The target is a DNA primase/nucleoside triphosphatase C-terminal domain-containing protein from Micrococcaceae.

Target sequence: MTMSDYSRFISDCIAADAGEDHGLTDDELYGVYISWCALRRQIPEPCKAFWAAMAKLGFDERRRINRRYVRPGLRMTGPAAVDYILASRASLA

Starting nanobody, numbered sequentially along the chain: QVQLVESGGGLVRTGGSLRLSCAASGSSSTIPRAKWYRQAPGLQREWIATIYGNGFARYASSVEGRFTGSRENEETVYLYLNNLEPEDTAVYYCEVSLPGRSETYWGQGTQVTVSS

Here is the predicted structure of the unmutated complex.
């Protein structure tokens, strides 16, 4: 997977939030990436490769908000976000 | 040593436009993320924009729709200031992260003055 492909992932799946009182956790960002790959019939890269690519694109900023570390001001969007939400059973706790 | 060079400030009339630039020089000058701030006299520094490596950008509500962040390349980011108002008068700063560095880097600032 190329850096151009990771940029496409961001374009398809990530949007700016109006507020900065929340954002995306590591699990949410990687999870929506997994969903994005599934919808494209692509095998996702390993976790280390994914996070290295995110750092190169500047998406490694984290801030503690409401006792969680998040990438502030970002939200998930698009078909992959819907797939992630439907596939995520851990969020039912 | 890595140095940040901010430029593009100046005096413009209300409704005018400017392009600010932020460029890193030195070895390993790729900028994964750049943040723009401004500080008017007597006020606290205000975050106004974040430009990511792929050109994705976020803006403070006070400037959204008027300011646009973009990239020339991996080493230079721009902030286009449109429809400027006297309230936009401030020193504008660029803060960047660099690969392999845990700290961020700041420029000395570029003055923007908007007259009636």
């Amino acid at each position: 997977m190329t850096m151009s492909d990771y940029s496409r992932f961001i374009s398809d799946c990530i949007a700016a939030d109006a507020g900065e009182d929340h954002g995306l956790t590591d699990d949410e960002l990687y999870g929506v990436y997994i969903s994005w790959c599934a919808l494209r019939r692509q095998i996702p890269e390993p976790c280390k490769a994914f996070w290295a690519a995110m750092a190169k694109l500047g998406f490694d900023e984290r801030r503690r908000i409401n006792r969680r570390y998040v990438r502030p001001g970002l939200r998930m969007t698009g078909p992959a976000a819907v797939d992630y939400i439907l596939a995520s059973r851990a969020s039912l706790a | 040593q890595v140095q940040l060079v901010e430029s593009g400030g100046g005096l413009v009339r209300t409704g005018g436009s400017l392009r600010l630039s932020c460029a890193a020089s030195g070895s390993s000058s790729t900028i994964p993320r750049a943040k723009w701030y401004r500080q008017a006299p007597g006020l606290q520094r205000e975050w106004i924009a974040t430009i990511y490596g792929n050109g994705f950008a976020r803006y403070a509500s006070s400037v959204e729709g008027r300011f646009t962040g973009s990239r020339e390349n991996e080493e230079t980011v721009y902030l286009y200031l449109n429809n400027l108002e006297p309230e936009d008068t401030a020193v504008y700063y660029c803060e960047v992260s660099l690969p392999g560095r845990s700290e961020t880097y700041w420029g000395q600032g570029t003055q923007v003055t908007v007259s009636s």

All structures and effects on binding described here are computed predictions, not laboratory measurements.

## Variant 1: R33Y

True or false: R33Y, in the binder's CDR1, would boost affinity.

Result: False; predicted affinity drops sharply. R33 forms a salt bridge with target D60, hydrogen-bonds to the backbone of G58, and rests against G58 and E61. Neutral tyrosine cannot keep the salt bridge, which may explain why no reliable complex emerges.

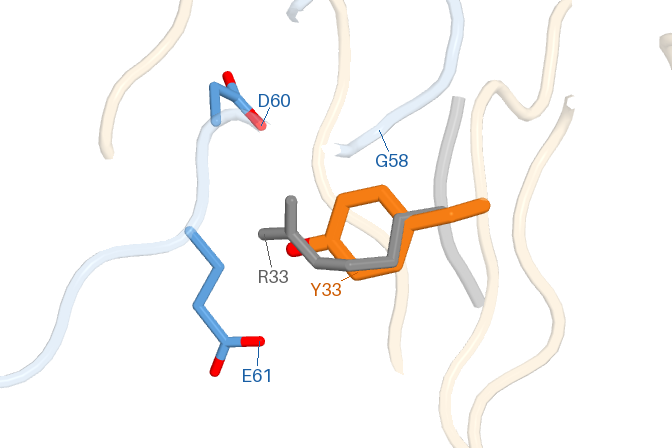
R33Y overlaid on the incumbent's pose, with the old side chain gray, the new one orange, and target G58, D60 and E61 blue. Here and below, any dashes link polar atoms that lie close in one sampled model; the text counts only contacts that most of the models share.

## Variant 2: R33F

Would you say R33F binds less or more avidly than the incumbent, still our starting design?

Result: Far less avidly, by prediction, and its placement is uncertain. Phenylalanine offers neither a charge for target D60 nor a side-chain hydrogen bond for G58.

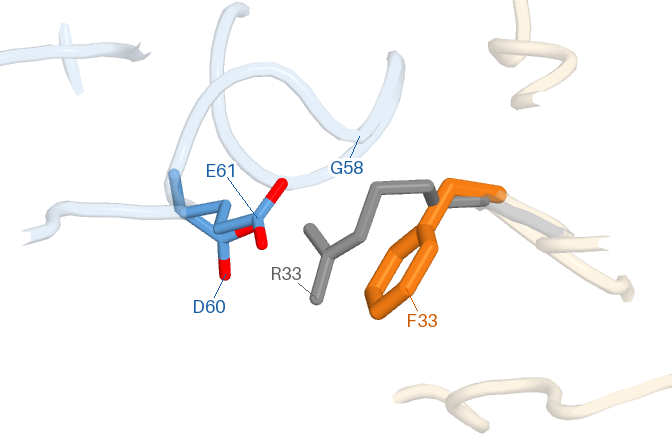
R33F overlaid near target G58, D60 and E61.

## Variant 3: R33N

Is binding impaired by R33N?

Result: Yes, predicted binding is badly impaired, again without a dependable pose. Asparagine can donate hydrogen bonds but is short and neutral. Together, these replacements suggest that arginine's charge and reach matter.

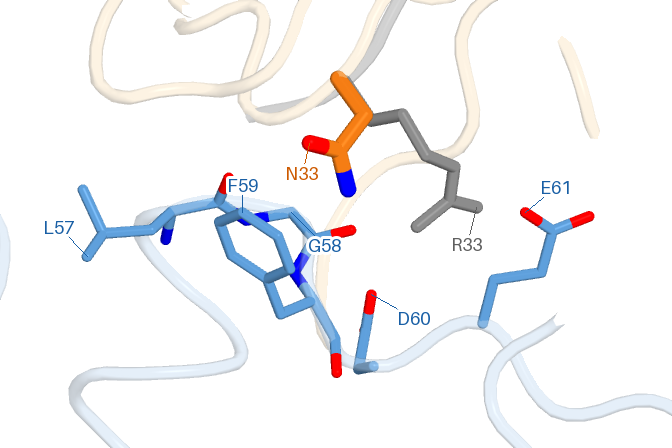
R33N overlaid beside target residues L57 through E61.

## Variant 4: F56I

True or false: F56I, in CDR2, would raise affinity.

Result: False; modelled affinity stays about level. F56 lies against target A15, A16, F59 and L74, whereas isoleucine meets I10 and I14. Binder Y52, N54 and R58 also gain contacts. Gains and losses seem to balance, and the incumbent stays.

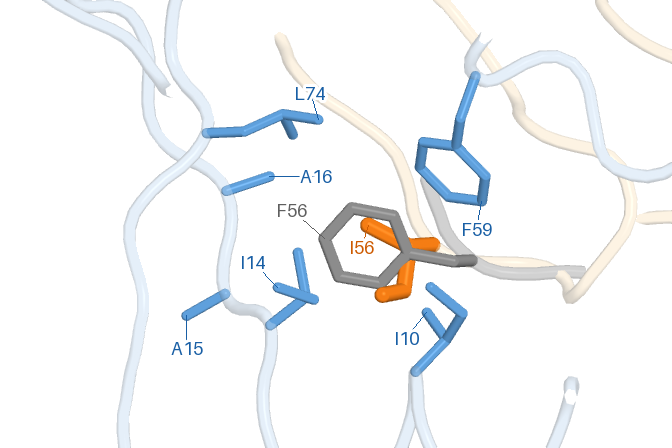
F56I among target I10, I14, A15, A16, F59 and L74.

## Variant 5: K35S

Does K35S, in CDR1, make the nanobody bind less or more avidly?

Result: Much less avidly, as computed. K35 forms a salt bridge with target E61, though it also sits near the like charge of target R63. Serine is probably too short to reach E61, and the variant cannot be placed with confidence.

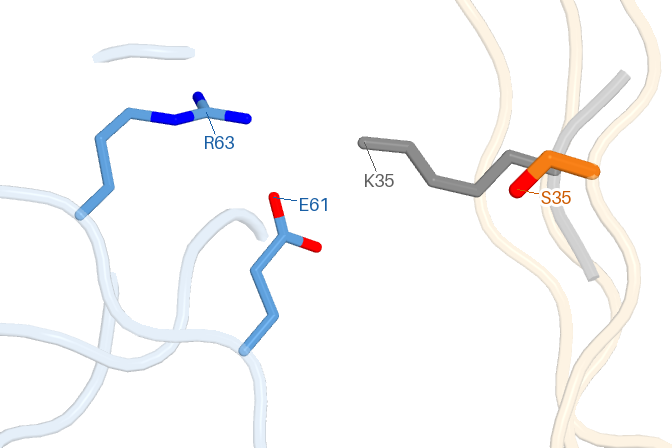
K35S with target E61 and R63.

## Variant 6: K35Y

Is binding impaired by K35Y?

Result: Not at all; predicted binding is enhanced. Tyrosine trades the salt bridge for a hydrogen bond and packing with target E61, and binder Y52 gains a hydrogen bond to E61 too. Reaching this glutamate without putting a positive charge near target R63 may help. K35Y is carried forward.

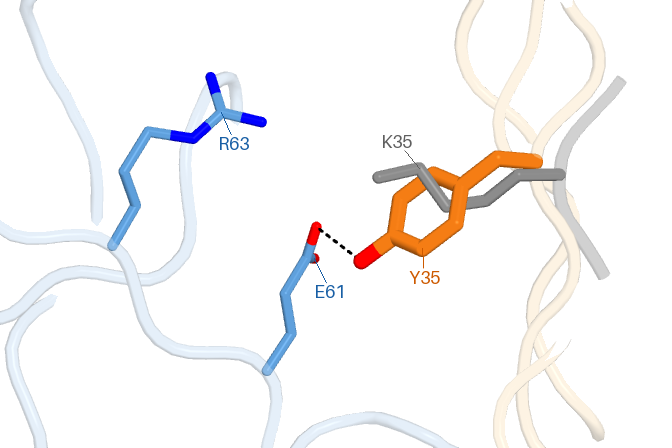
K35Y beside target E61 and R63.

## Variant 7: P32A

True or false: P32A, in CDR1, would improve on the new incumbent.

Result: False; computed affinity falls steeply. Alanine, like proline, only grazes target A55 through G58, yet the binder shifts position. Proline restricts its own backbone, so it may hold the loop in shape for neighbouring R33.

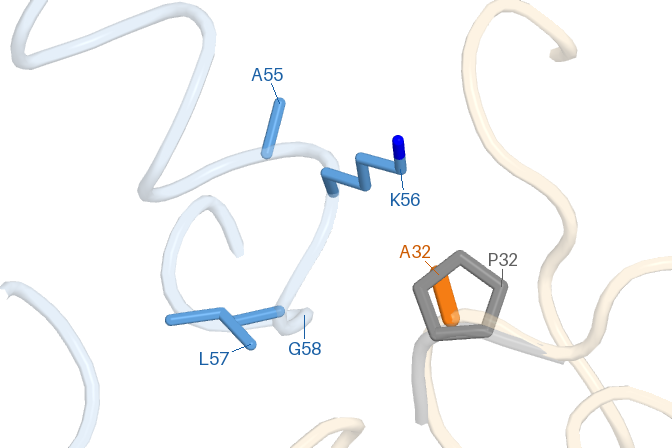
P32A facing target A55 through G58.

## Variant 8: P32S

Can you tell me whether P32S binds less or more avidly than the incumbent?

Result: Far less avidly, the prediction says, with no trustworthy arrangement on the target. Proline has little contact to lose, so serine's greater backbone freedom is a plausible cause.

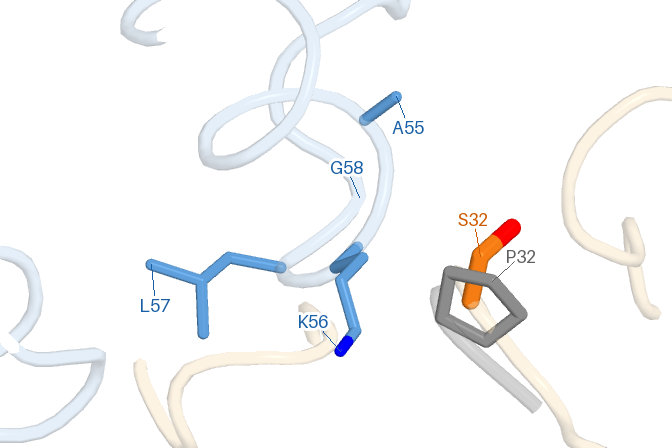
P32S overlaid near target A55 through G58.

## Variant 9: P32I

Does P32I impair binding?

Result: Yes, severely in the model. Isoleucine skims the same target stretch as proline, while binder Y52 loses its hydrogen bond to target E61. Hydrophobic bulk apparently cannot stand in for the ring.

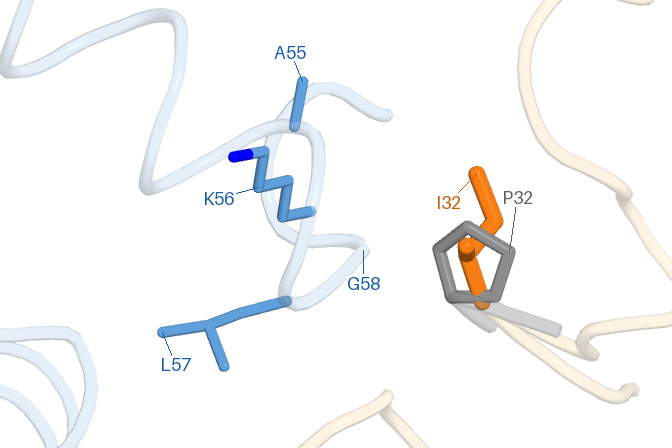
P32I alongside target A55 through G58.

## Variant 10: F56L

True or false: F56L would boost affinity.

Result: True, predicted affinity goes up. Leucine keeps target A16 and F59 but gives up A15 and L74. Meanwhile, binder Y52 settles against target E61 and L74, and binder N54 against target I10. Leucine may let its neighbours fit more closely. Isoleucine brought no gain, so either shape or the intervening K35Y could matter. F56L joins the incumbent.

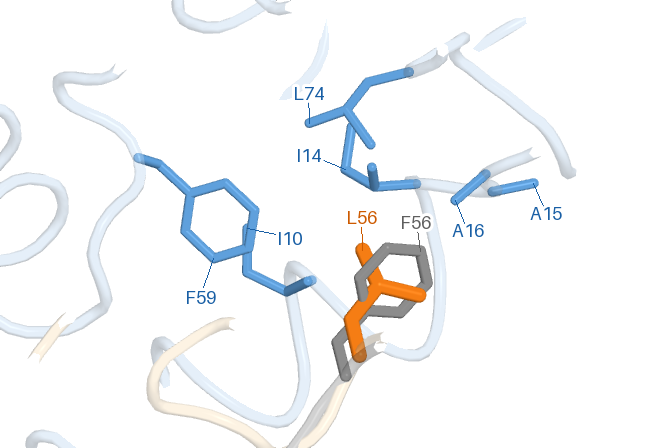
F56L among target I10, I14, A15, A16, F59 and L74.

## Variant 11: A57V

With A57V in CDR2, does the binder hold on less or more avidly?

Result: More avidly, by prediction. Both alanine and valine hardly reach target A16, but binder R58 gains packing with target D17 and a hydrogen bond to the A18 backbone. The benefit looks indirect, perhaps because branched valine steadies the local backbone. A57V is kept.

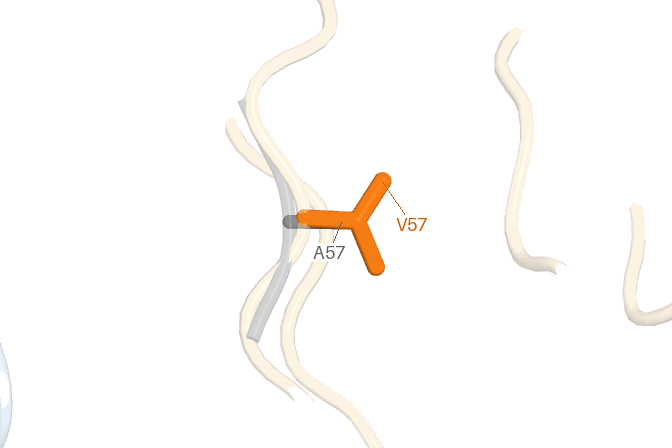
A57V, with no target residue near enough to draw.

## Variant 12: P32A

Is binding impaired by P32A now that F56L+A57V is in place?

Result: Yes, modelled binding is again greatly impaired, and this time the pose is unreliable. The CDR2 changes do not appear to relieve CDR1's need for proline.

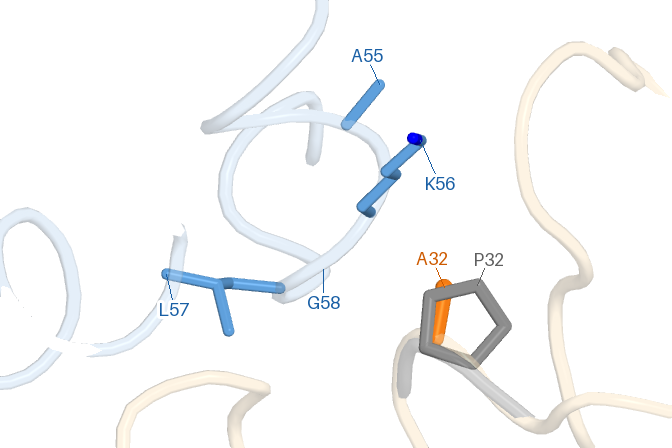
P32A overlaid on the incumbent's pose near target A55 through G58.

## Variant 13: Y35K

True or false: the reversion Y35K would raise affinity.

Result: False; expected affinity stays roughly level. Lysine restores its salt bridge to target E61, and binder R33 adds another. Binder Y52 loses its contacts with E61, and binder R58 its packing with target D17. Tyrosine's earlier advantage thus seems to depend on its surroundings. The incumbent keeps Y35.

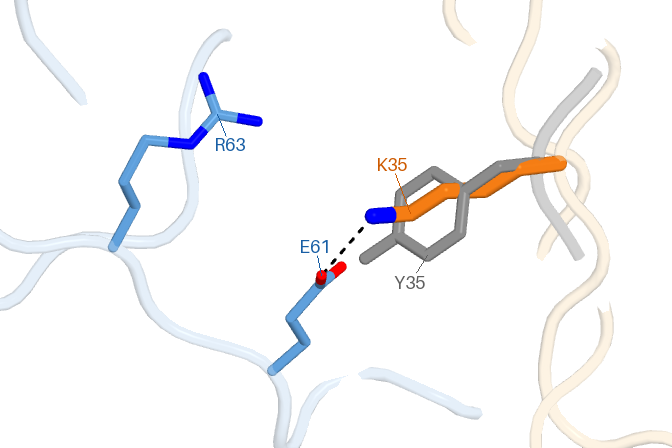
Y35K beside target E61 and R63.

## Variant 14: N54G

Would you expect N54G, in CDR2, to bind less or more avidly?

Result: About equally avidly, as computed. N54 rests on target S7, I10 and F59, while glycine makes only glancing contact. Binder Y52 loses target E61, and R58 its packing with target D17. In possible compensation, binder L56 picks up target I14 and A15, and R33 forms a salt bridge with E61. N54 stays.

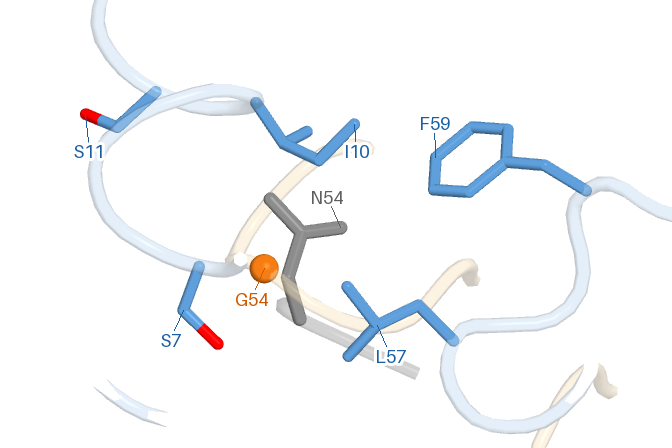
N54G near target S7, I10, S11, L57 and F59.

## Variant 15: P32R

Is binding impaired by P32R?

Result: Yes, predicted binding suffers heavily, and no convincing complex appears. Small, polar, hydrophobic and charged replacements have now all fared poorly, which points to proline's backbone geometry more than its faint contacts.

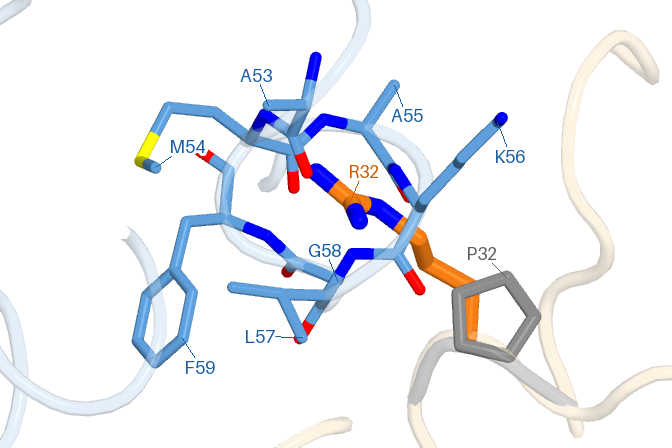
P32R overlaid near target A53 through F59.

## Variant 16: Y52E

True or false: Y52E, in CDR2, would boost affinity.

Result: False; modelled affinity plunges, leaving the placement in doubt. Y52 nestles against target G58, F59, E61 and L74 and hydrogen-bonds to E61. Glutamate removes the aromatic surface and would probably repel E61.

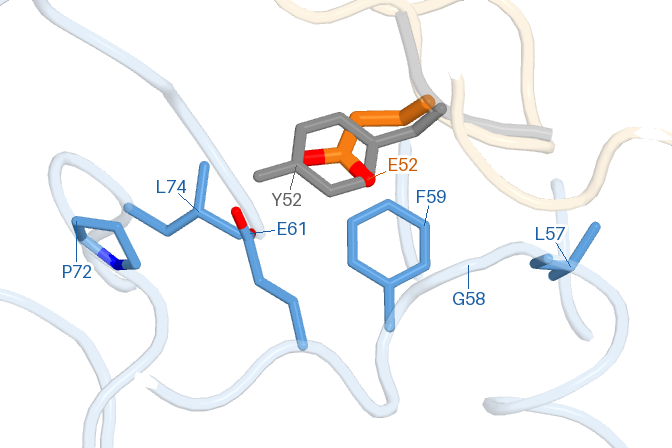
Y52E overlaid among target G58, F59, E61 and L74.

## Variant 17: Y52W

May I ask whether Y52W binds less or more avidly than the incumbent?

Result: Much less avidly in the prediction, with no secure pose. Tryptophan is aromatic, but it lacks tyrosine's hydroxyl for target E61 and may be too bulky beside target F59 and L74.

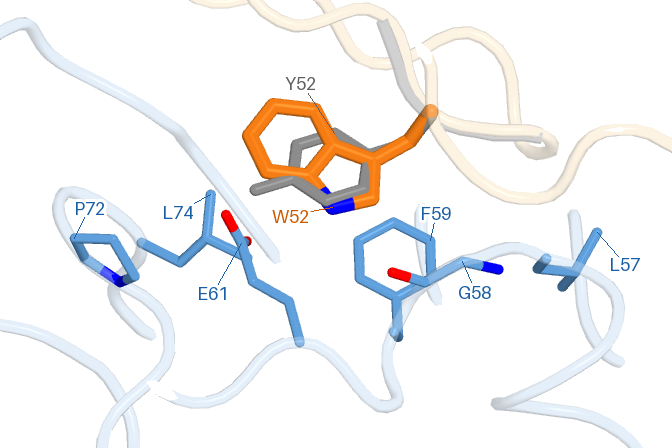
Y52W overlaid among target G58, F59, E61 and L74.

## Variant 18: R58L

Does R58L, in CDR2, impair binding?

Result: Yes, computed binding is far weaker. R58 forms a salt bridge with target E20, hydrogen-bonds to the backbones of D17, A18, G19 and P72, and lies along A16, D17, P72 and G73. Leucine's side chain cannot make those polar interactions, which likely explains why the variant finds no clear docking position.

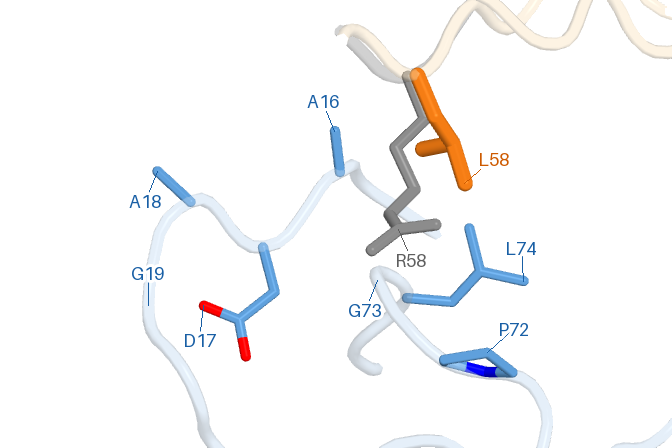
R58L with target A16 through G19 and P72 through L74.

## What the predictions favor

The best design is K35Y+F56L+A57V, predicted to bind far better than the starting nanobody.

Final sequence: QVQLVESGGGLVRTGGSLRLSCAASGSSSTIPRAYWYRQAPGLQREWIATIYGNGLVRYASSVEGRFTGSRENEETVYLYLNNLEPEDTAVYYCEVSLPGRSETYWGQGTQVTVSS

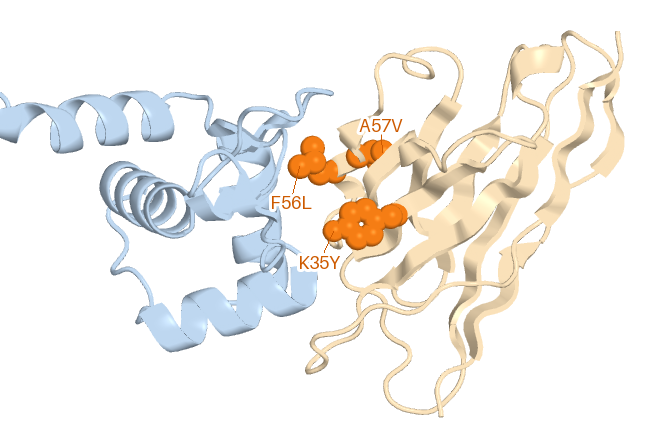
The final complex, with the target pale blue, the binder pale orange and the side chains of K35Y+F56L+A57V as orange spheres.

So what does this target want? The predictions favor two binder arginines that each pair with an acid and grip the backbone: R33 at target D60 and G58, and R58 at target E20 and its loop. They also favor tyrosine at binder position 52, combining hydrophobic packing with a hydrogen bond to target E61. Position 35 needs a side chain that can engage E61, with tyrosine and lysine comparable in the final setting.

In support, the predictions prefer binder L56 against target A16 and F59, along with P32 and V57, which probably act through backbone shape. Position 54 tolerates glycine. They argue against replacing either arginine with a neutral residue, shortening position 35 to serine, putting glutamate or tryptophan at 52, or treating P32 as expendable because it makes so little contact.